# Fitting a minibinder to the helical face of a DUF6306 protein

A histidine sits amid the helices of this site, its ring able both to pack against hydrophobic side chains and to form hydrogen bonds. It belongs to our target, a DUF6306 domain-containing protein from Gammaproteobacteria, which a 94-residue minibinder meets with two helices. All structures and binding effects here come from computer prediction, not from laboratory measurement.

Target: MSRESGREKSRRTPGATREYASPACSRHEFEGAEPAYFNRTELLALLNELLEGERAGARGLIEMQHDCDDSELGKLLHQVARDEARFCAMLGAHCARLGAEPSRATGVFFDKLRARATLAEKFVLLDRGQSAVVLRLEASIPRIEHDGLRTDFMEMRDVHIANIERCARYAGIEPGIRFESRKP

Starting binder: GKEEKRKQLITAIKITEFNLLSLIVFYELTAEADEKFEKDLSELEEAGDSSNSEKIEKIKEQIAYLKKTLKELEIEMEEAAEKIEELKEQLAAV

Predicted complex (target, then binder):
Amino acid sequence: MSRESGREKSRRTPGATREYASPACSRHEFEGAEPAYFNRTELLALLNELLEGERAGARGLIEMQHDCDDSELGKLLHQVARDEARFCAMLGAHCARLGAEPSRATGVFFDKLRARATLAEKFVLLDRGQSAVVLRLEASIPRIEHDGLRTDFMEMRDVHIANIERCARYAGIEPGIRFESRKP
Amino acid sequence: GKEEKRKQLITAIKITEFNLLSLIVFYELTAEADEKFEKDLSELEEAGDSSNSEKIEKIKEQIAYLKKTLKELEIEMEEAAEKIEELKEQLAAV
Repeated sequence: MSRESGREKSRRTPGATREYASPACSRHEFEGAEPAYFNRTELLALLNELLEGERAGARGLIEMQHDCDDSELGKLLHQVARDEARFCAMLGAHCARLGAEPSRATGVFFDKLRARATLAEKFVLLDRGQSAVVLRLEASIPRIEHDGLRTDFMEMRDVHIANIERCARYAGIEPGIRFESRKP
Repeated sequence: GKEEKRKQLITAIKITEFNLLSLIVFYELTAEADEKFEKDLSELEEAGDSSNSEKIEKIKEQIAYLKKTLKELEIEMEEAAEKIEELKEQLAAV
């Protein structure tokens, strides 16, 4: 067992060249396995990631409201922004429960949304971003041990799904939350 | 017992404080939106171009909605602040 250099996979070990990303980075690598609960550091990183994204969304939706000629659509965008702001409060409260100061940063999504030239392009990006939040929450919920946080994430997911569908109806686009279910 | 009640009250206070913070932040965002629409309205009315009449009416609808929302948020912020004080009084009595 020892020192065999040929035994050593140092060179072109077939096992080392497998396509797998790190287990934490790929759902396909977790197919059929139960995920481990987040530790405190991972959970705080997740909470702040979501918090920064929700802050970006709330601000971005208010700017989209200003760009909007349809007053009913503008009201909808404002209502969605209100939901995102209250989820910022929920995420911040959980950061504090874990003994950490919540992030004050605004996620890069805000800059990306502002960089889109038309309201129609902003709606496509918004739908994509909100769908990414839903997918992130769905992947995270099984890894949350704390009952209260898991329940809060389920609510956040459900509200985002409803808001995605409302926004898609007004914009005349197909919601992104069904990417996986649309593929045969 | 007293220990469990203290924990419940401390938790309720923290949750309400974060809810109040969220209401304050959203109030500020809503007020900024109203200010921007008010500025746009003032500029369009000063220009006096009759072709903008439909746009002016839609902006007025947004302003009315935003002002109504600001009043609702003020009530919610006051209610949250009162709840925080009520919970703090209960905690002090435990």

That histidine is the target's His78. Each step makes one mutation in the template, the best binder so far, and compares the variant with it.

## The middle of the helical face

Step 1. How does A33L, in the binder's first helix, change affinity for the target?

Prediction: It probably raises it. Ala33 only grazes the target's Ile62 and Gln65, whereas leucine packs against both and reaches His66, apparently filling spare room. The variant becomes the template.

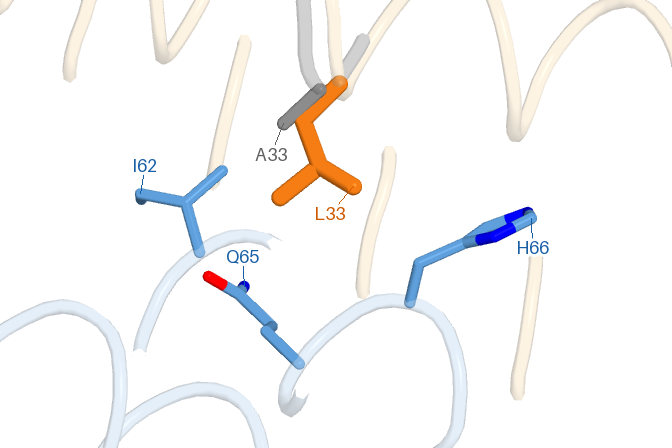
A33L beside Ile62, Gln65 and His66, with the old side chain gray, the new one orange and target residues blue. These views use one predicted model apiece and draw its polar contacts as dashes; the text counts only contacts that most of the models share.

Step 2. Is F26Q, in the same helix, likely to strengthen binding?

Prediction: No, it probably weakens it greatly. Phe26 lies among the target's Ile62, His78, Ala81, Arg82 and Ala85. Glutamine hydrogen-bonds to Arg82 but packs only on that residue and Ala85. The polar contact seems a poor trade for the ring's broad surface.

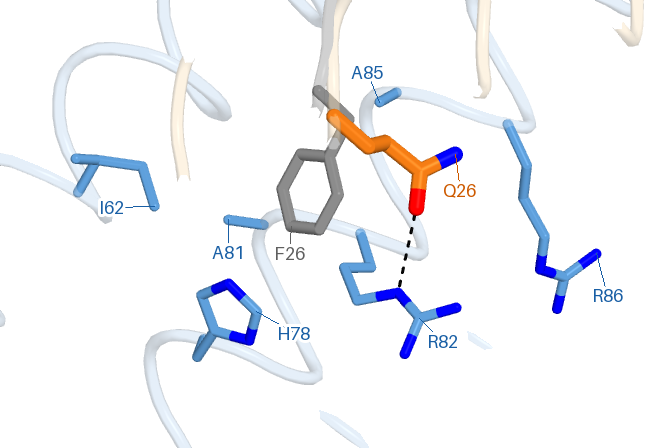
F26Q with target Ile62, His78, Ala81, Arg82 and Ala85.

Step 3. Is L66E, in the second helix, predicted to strengthen or weaken binding?

Prediction: It should weaken it sharply. Leu66 packs on the target's His78, while glutamate finds no steady partner. Hydrogen bonds from binder Asp40 to target His66 and from binder Gln62 to target Gln65 also disappear. A charge appears ill suited to this packing position.

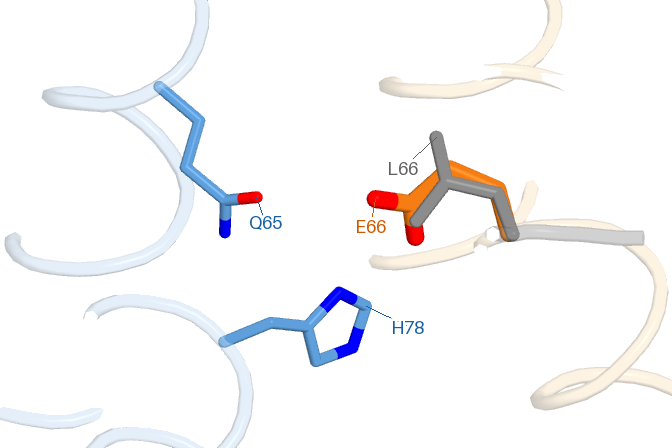
L66E near target Gln65 and His78.

Step 4. Would you call Q62H, also in the second helix, a gain or a loss for binding?

Prediction: Seemingly neither. Gln62 hydrogen-bonds to the target's Gln65 and packs on Ser71. Histidine keeps that bond and packs on Gln65 and Gly74 instead, while contacts with target His66 rearrange. Preserving the polar link may be enough. The template keeps glutamine.

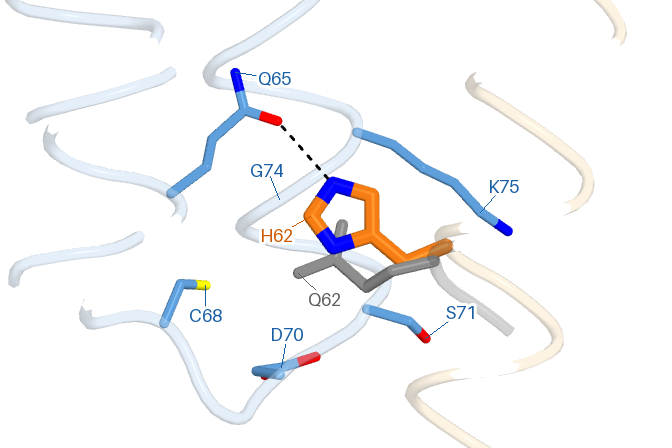
Q62H with target Gln65, Ser71 and Gly74.

Step 5. If T30Y were made in the first helix, would binding suffer?

Prediction: Yes, it would suffer badly. Thr30 both packs on and hydrogen-bonds to the target's His78. Tyrosine packs on His78 and Ile62 but loses the bond, and binder Phe26 comes away from target His78, Ala81 and Arg82. The larger ring probably crowds its neighbor.

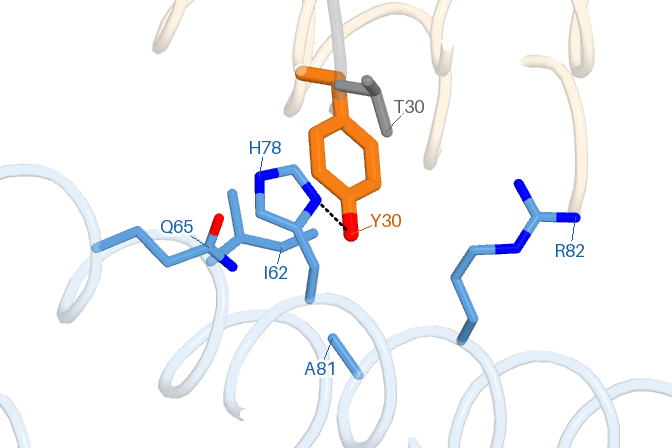
T30Y among target Ile62, His78, Ala81 and Arg82.

## His66 and the adjoining loop

Step 6. Does K55R, in the second helix, do anything to binding at all?

Prediction: Not really. Lysine and arginine alike only brush Asp69 in the target's loop, so swapping one positive charge for another plausibly matters little. Lys55 stays.

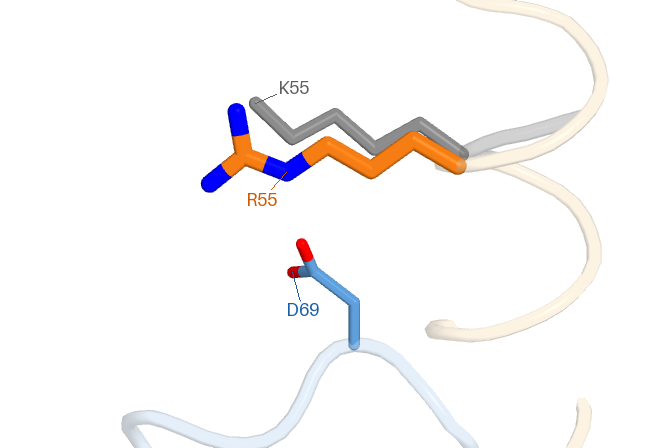
K55R near target Asp69.

Step 7. How does F37D, in the first helix, change affinity?

Prediction: It probably lowers it steeply. Phe37 packs on the target's His66, whereas aspartate makes no lasting contact, and binder Asp40 loses its hydrogen bond to that histidine. A short, charged side chain presumably cannot replace the aromatic surface.

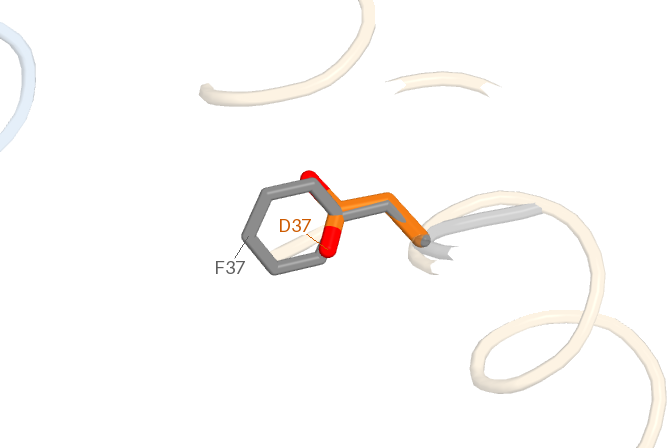
F37D, with the old binder laid onto the new pose and no target residue close enough to draw.

Step 8. Is L33Y likely to strengthen binding?

Prediction: No, it probably weakens it greatly. Leu33 fits against the target's Ile62, Gln65 and His66, but with tyrosine the binder has no reliably predicted placement. The space that takes leucine may be too tight for a long, rigid ring.

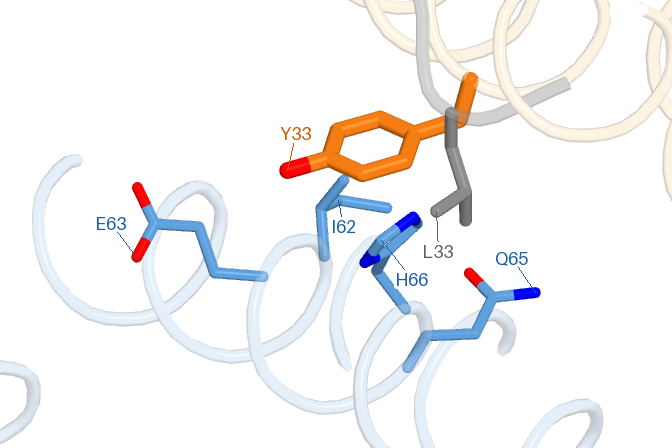
L33Y beside target Ile62, Gln65 and His66.

Step 9. Is Q62L predicted to strengthen or weaken binding?

Prediction: It should weaken it severely. Leucine gives up glutamine's contacts with the target's Gln65 and Ser71. The binder shifts, and its Phe37 and Asp40 let go of target His66. Since histidine is tolerated here, hydrogen bonding looks like the requirement.

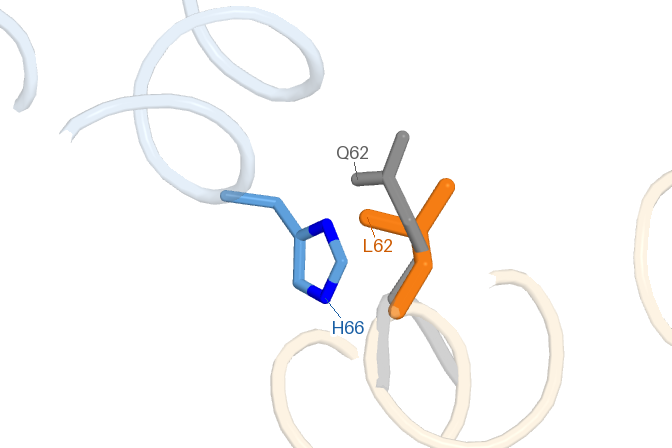
Q62L near target His66, with the old binder laid onto the new pose.

## The two ends of the site

Step 10. In your view, is I15G, in the first helix, a gain or a loss?

Prediction: Seemingly a large loss. Ile15 makes only glancing contact with the target's Ala93, yet the glycine variant cannot be placed with confidence. So small a contact does not explain this; glycine may destabilize the binder's helix.

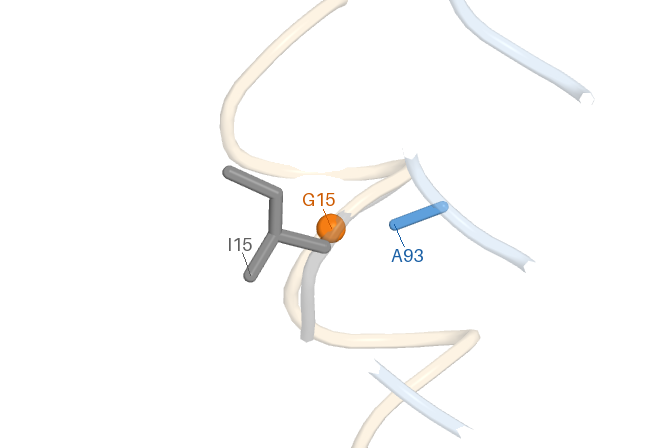
I15G near target Ala93, with the variant laid onto the earlier design's pose.

Step 11. If N19F were made one turn along, would binding suffer?

Prediction: No, it would hold steady. Like asparagine, phenylalanine scarcely reaches the target's Ala89, so the added hydrophobic surface seems to go unused. Asn19 stays.

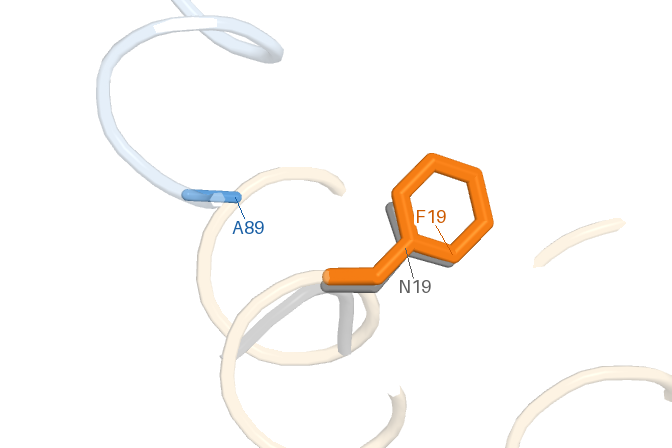
N19F near target Ala89.

Step 12. Does E61V, in the second helix, do anything to binding?

Prediction: Yes, it weakens it greatly. Glu61 hydrogen-bonds to and packs on the target's Ser71. With valine, the binder docks differently, placing this residue on target Ala93, far from Ser71. The glutamate may help set the original orientation.

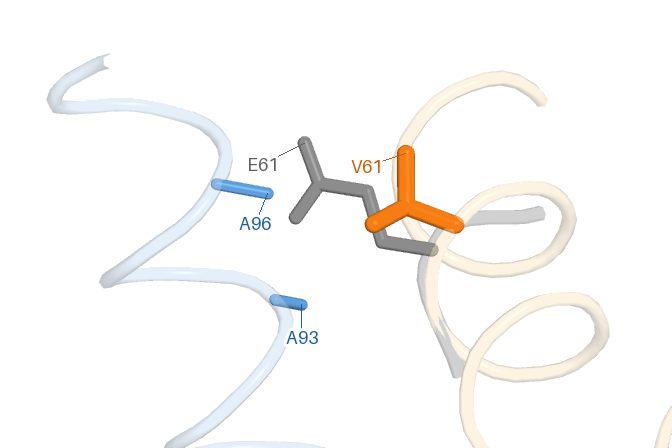
E61V with target Ala93 and Ala96, the old binder laid onto the new pose.

Step 13. How does F37R change affinity?

Prediction: It probably lowers it. Arginine trades the ring's packing on target His66 for hydrogen bonds to the backbone of target Gln65 and Cys68. Binder Asp40 and Gln62 lose their hydrogen bonds. The new contacts may explain why the cost is smaller than with aspartate.

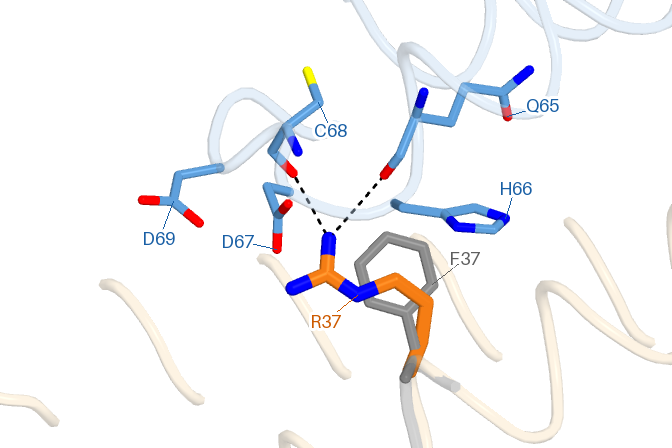
F37R with target Gln65, His66 and Cys68.

Step 14. Is F18Q, in the first helix, likely to strengthen binding?

Prediction: No, it is probably neutral. Phe18 spreads over the target's Ala89, Gly92, Ala93, Ala96 and Pro102. Glutamine still covers Gly92, Ala93 and Pro102, which appears sufficient. The template keeps Phe18.

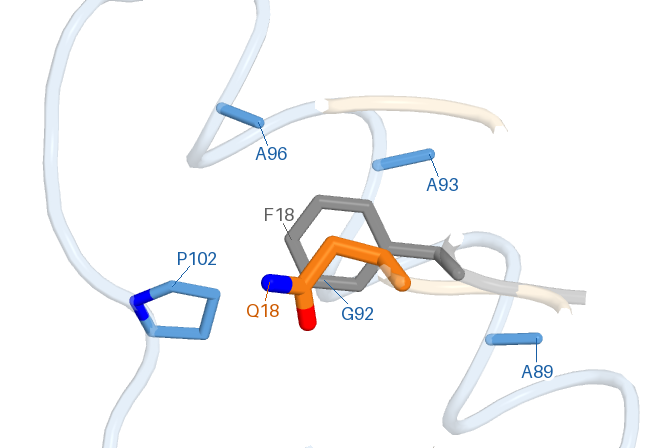
F18Q over target Ala89, Gly92, Ala93, Ala96 and Pro102.

Step 15. Is E61F predicted to strengthen or weaken binding?

Prediction: Neither; binding stays about the same. The bond to target Ser71 is lost and the binder again docks differently, with phenylalanine on target Ala93, Ala96 and Arg97. This wider packing may compensate where valine's cannot, but it says little about the original arrangement. Glu61 stays.

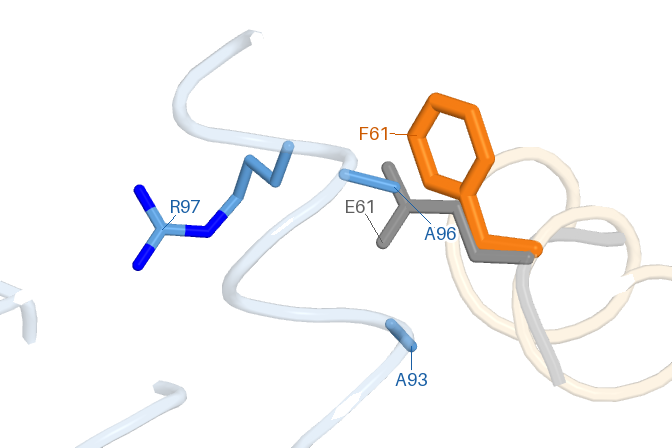
E61F with target Ala93, Ala96 and Arg97, the old binder laid onto the new pose.

## The center and the rim

Step 16. Would you judge L66M a gain or a loss?

Prediction: Seemingly a wash. Methionine packs on the target's His78 as leucine does. Set beside the glutamate result, this suggests that hydrophobic character matters more than exact shape. Leu66 stays.

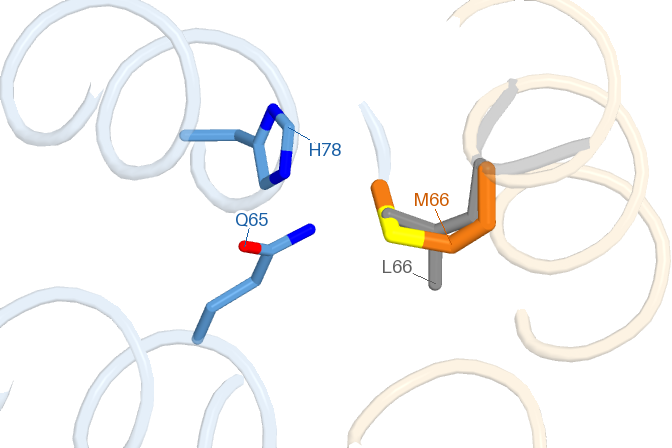
L66M near target Gln65 and His78.

Step 17. If L21E were made in the first helix, would binding suffer?

Prediction: No, it would improve. Leu21 has no steady target partner, while glutamate forms a salt bridge with Arg104 in a target loop. Binder Phe18 now packs on Arg104 too, and binder Thr11 and Ile15 reach target Arg97. The charge pair probably secures this end. The variant becomes the template.

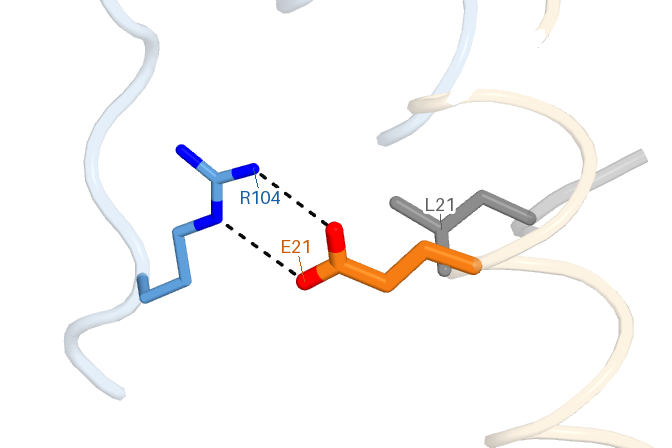
L21E with target Arg104.

Step 18. Does F26Q do anything to binding in this new template?

Prediction: Yes, it again weakens it greatly. Glutamine hydrogen-bonds to the target's Arg82 but abandons Ile62, His78 and Ala81. The binder shifts, losing its packing on target Arg97 and Arg104. The gain at the rim apparently cannot make up for the central ring.

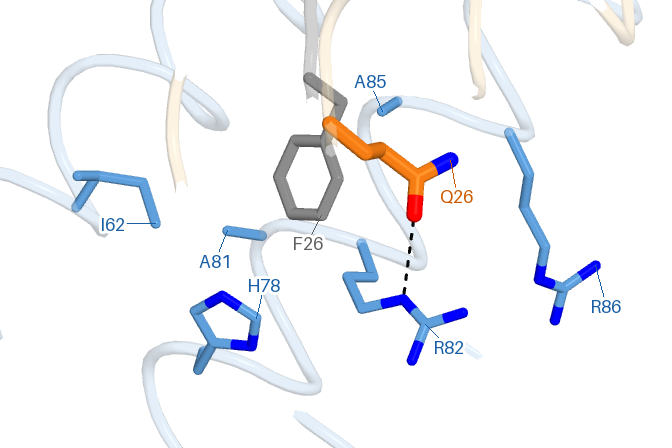
F26Q with target Ile62, His78, Ala81, Arg82 and Ala85.

## The whole interface

The best design is A33L/L21E, predicted to bind far better than the start, with a confidently modelled interface.

Final binder: GKEEKRKQLITAIKITEFNLESLIVFYELTAELDEKFEKDLSELEEAGDSSNSEKIEKIKEQIAYLKKTLKELEIEMEEAAEKIEELKEQLAAV

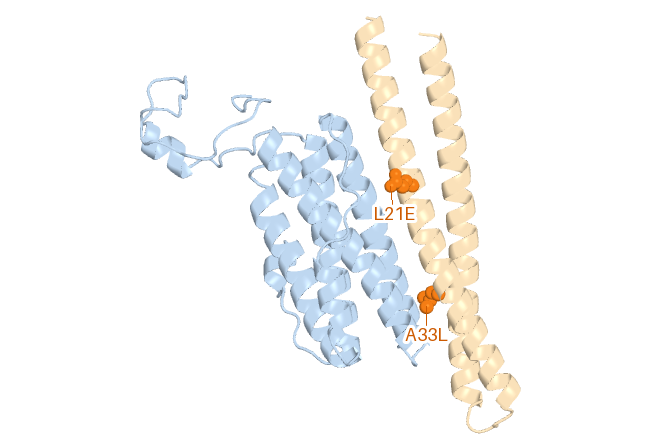
The final complex, with the target pale blue, the binder pale orange and the A33L/L21E side chains as orange spheres.

The predictions favor a closely fitted hydrophobic center. On the binder, that means Phe26 against the target's Ile62, His78 and Ala81, leucine or methionine at 66 on His78, and a small hydrogen-bonding Thr30. Toward target His66, they favor leucine at 33 and the ring of Phe37.

Polar groups do well where they have partners: binder Glu21 with target Arg104, glutamine or histidine at binder 62 with target Gln65, and binder Glu61 with target Ser71 in this orientation. Binder positions 18, 19 and 55 accept the substitutions tried.

The predictions disfavor tyrosine at binder positions 30 and 33, glutamine at 26, either charge at 37, glutamate at 66, leucine at 62, valine at 61 and glycine at 15.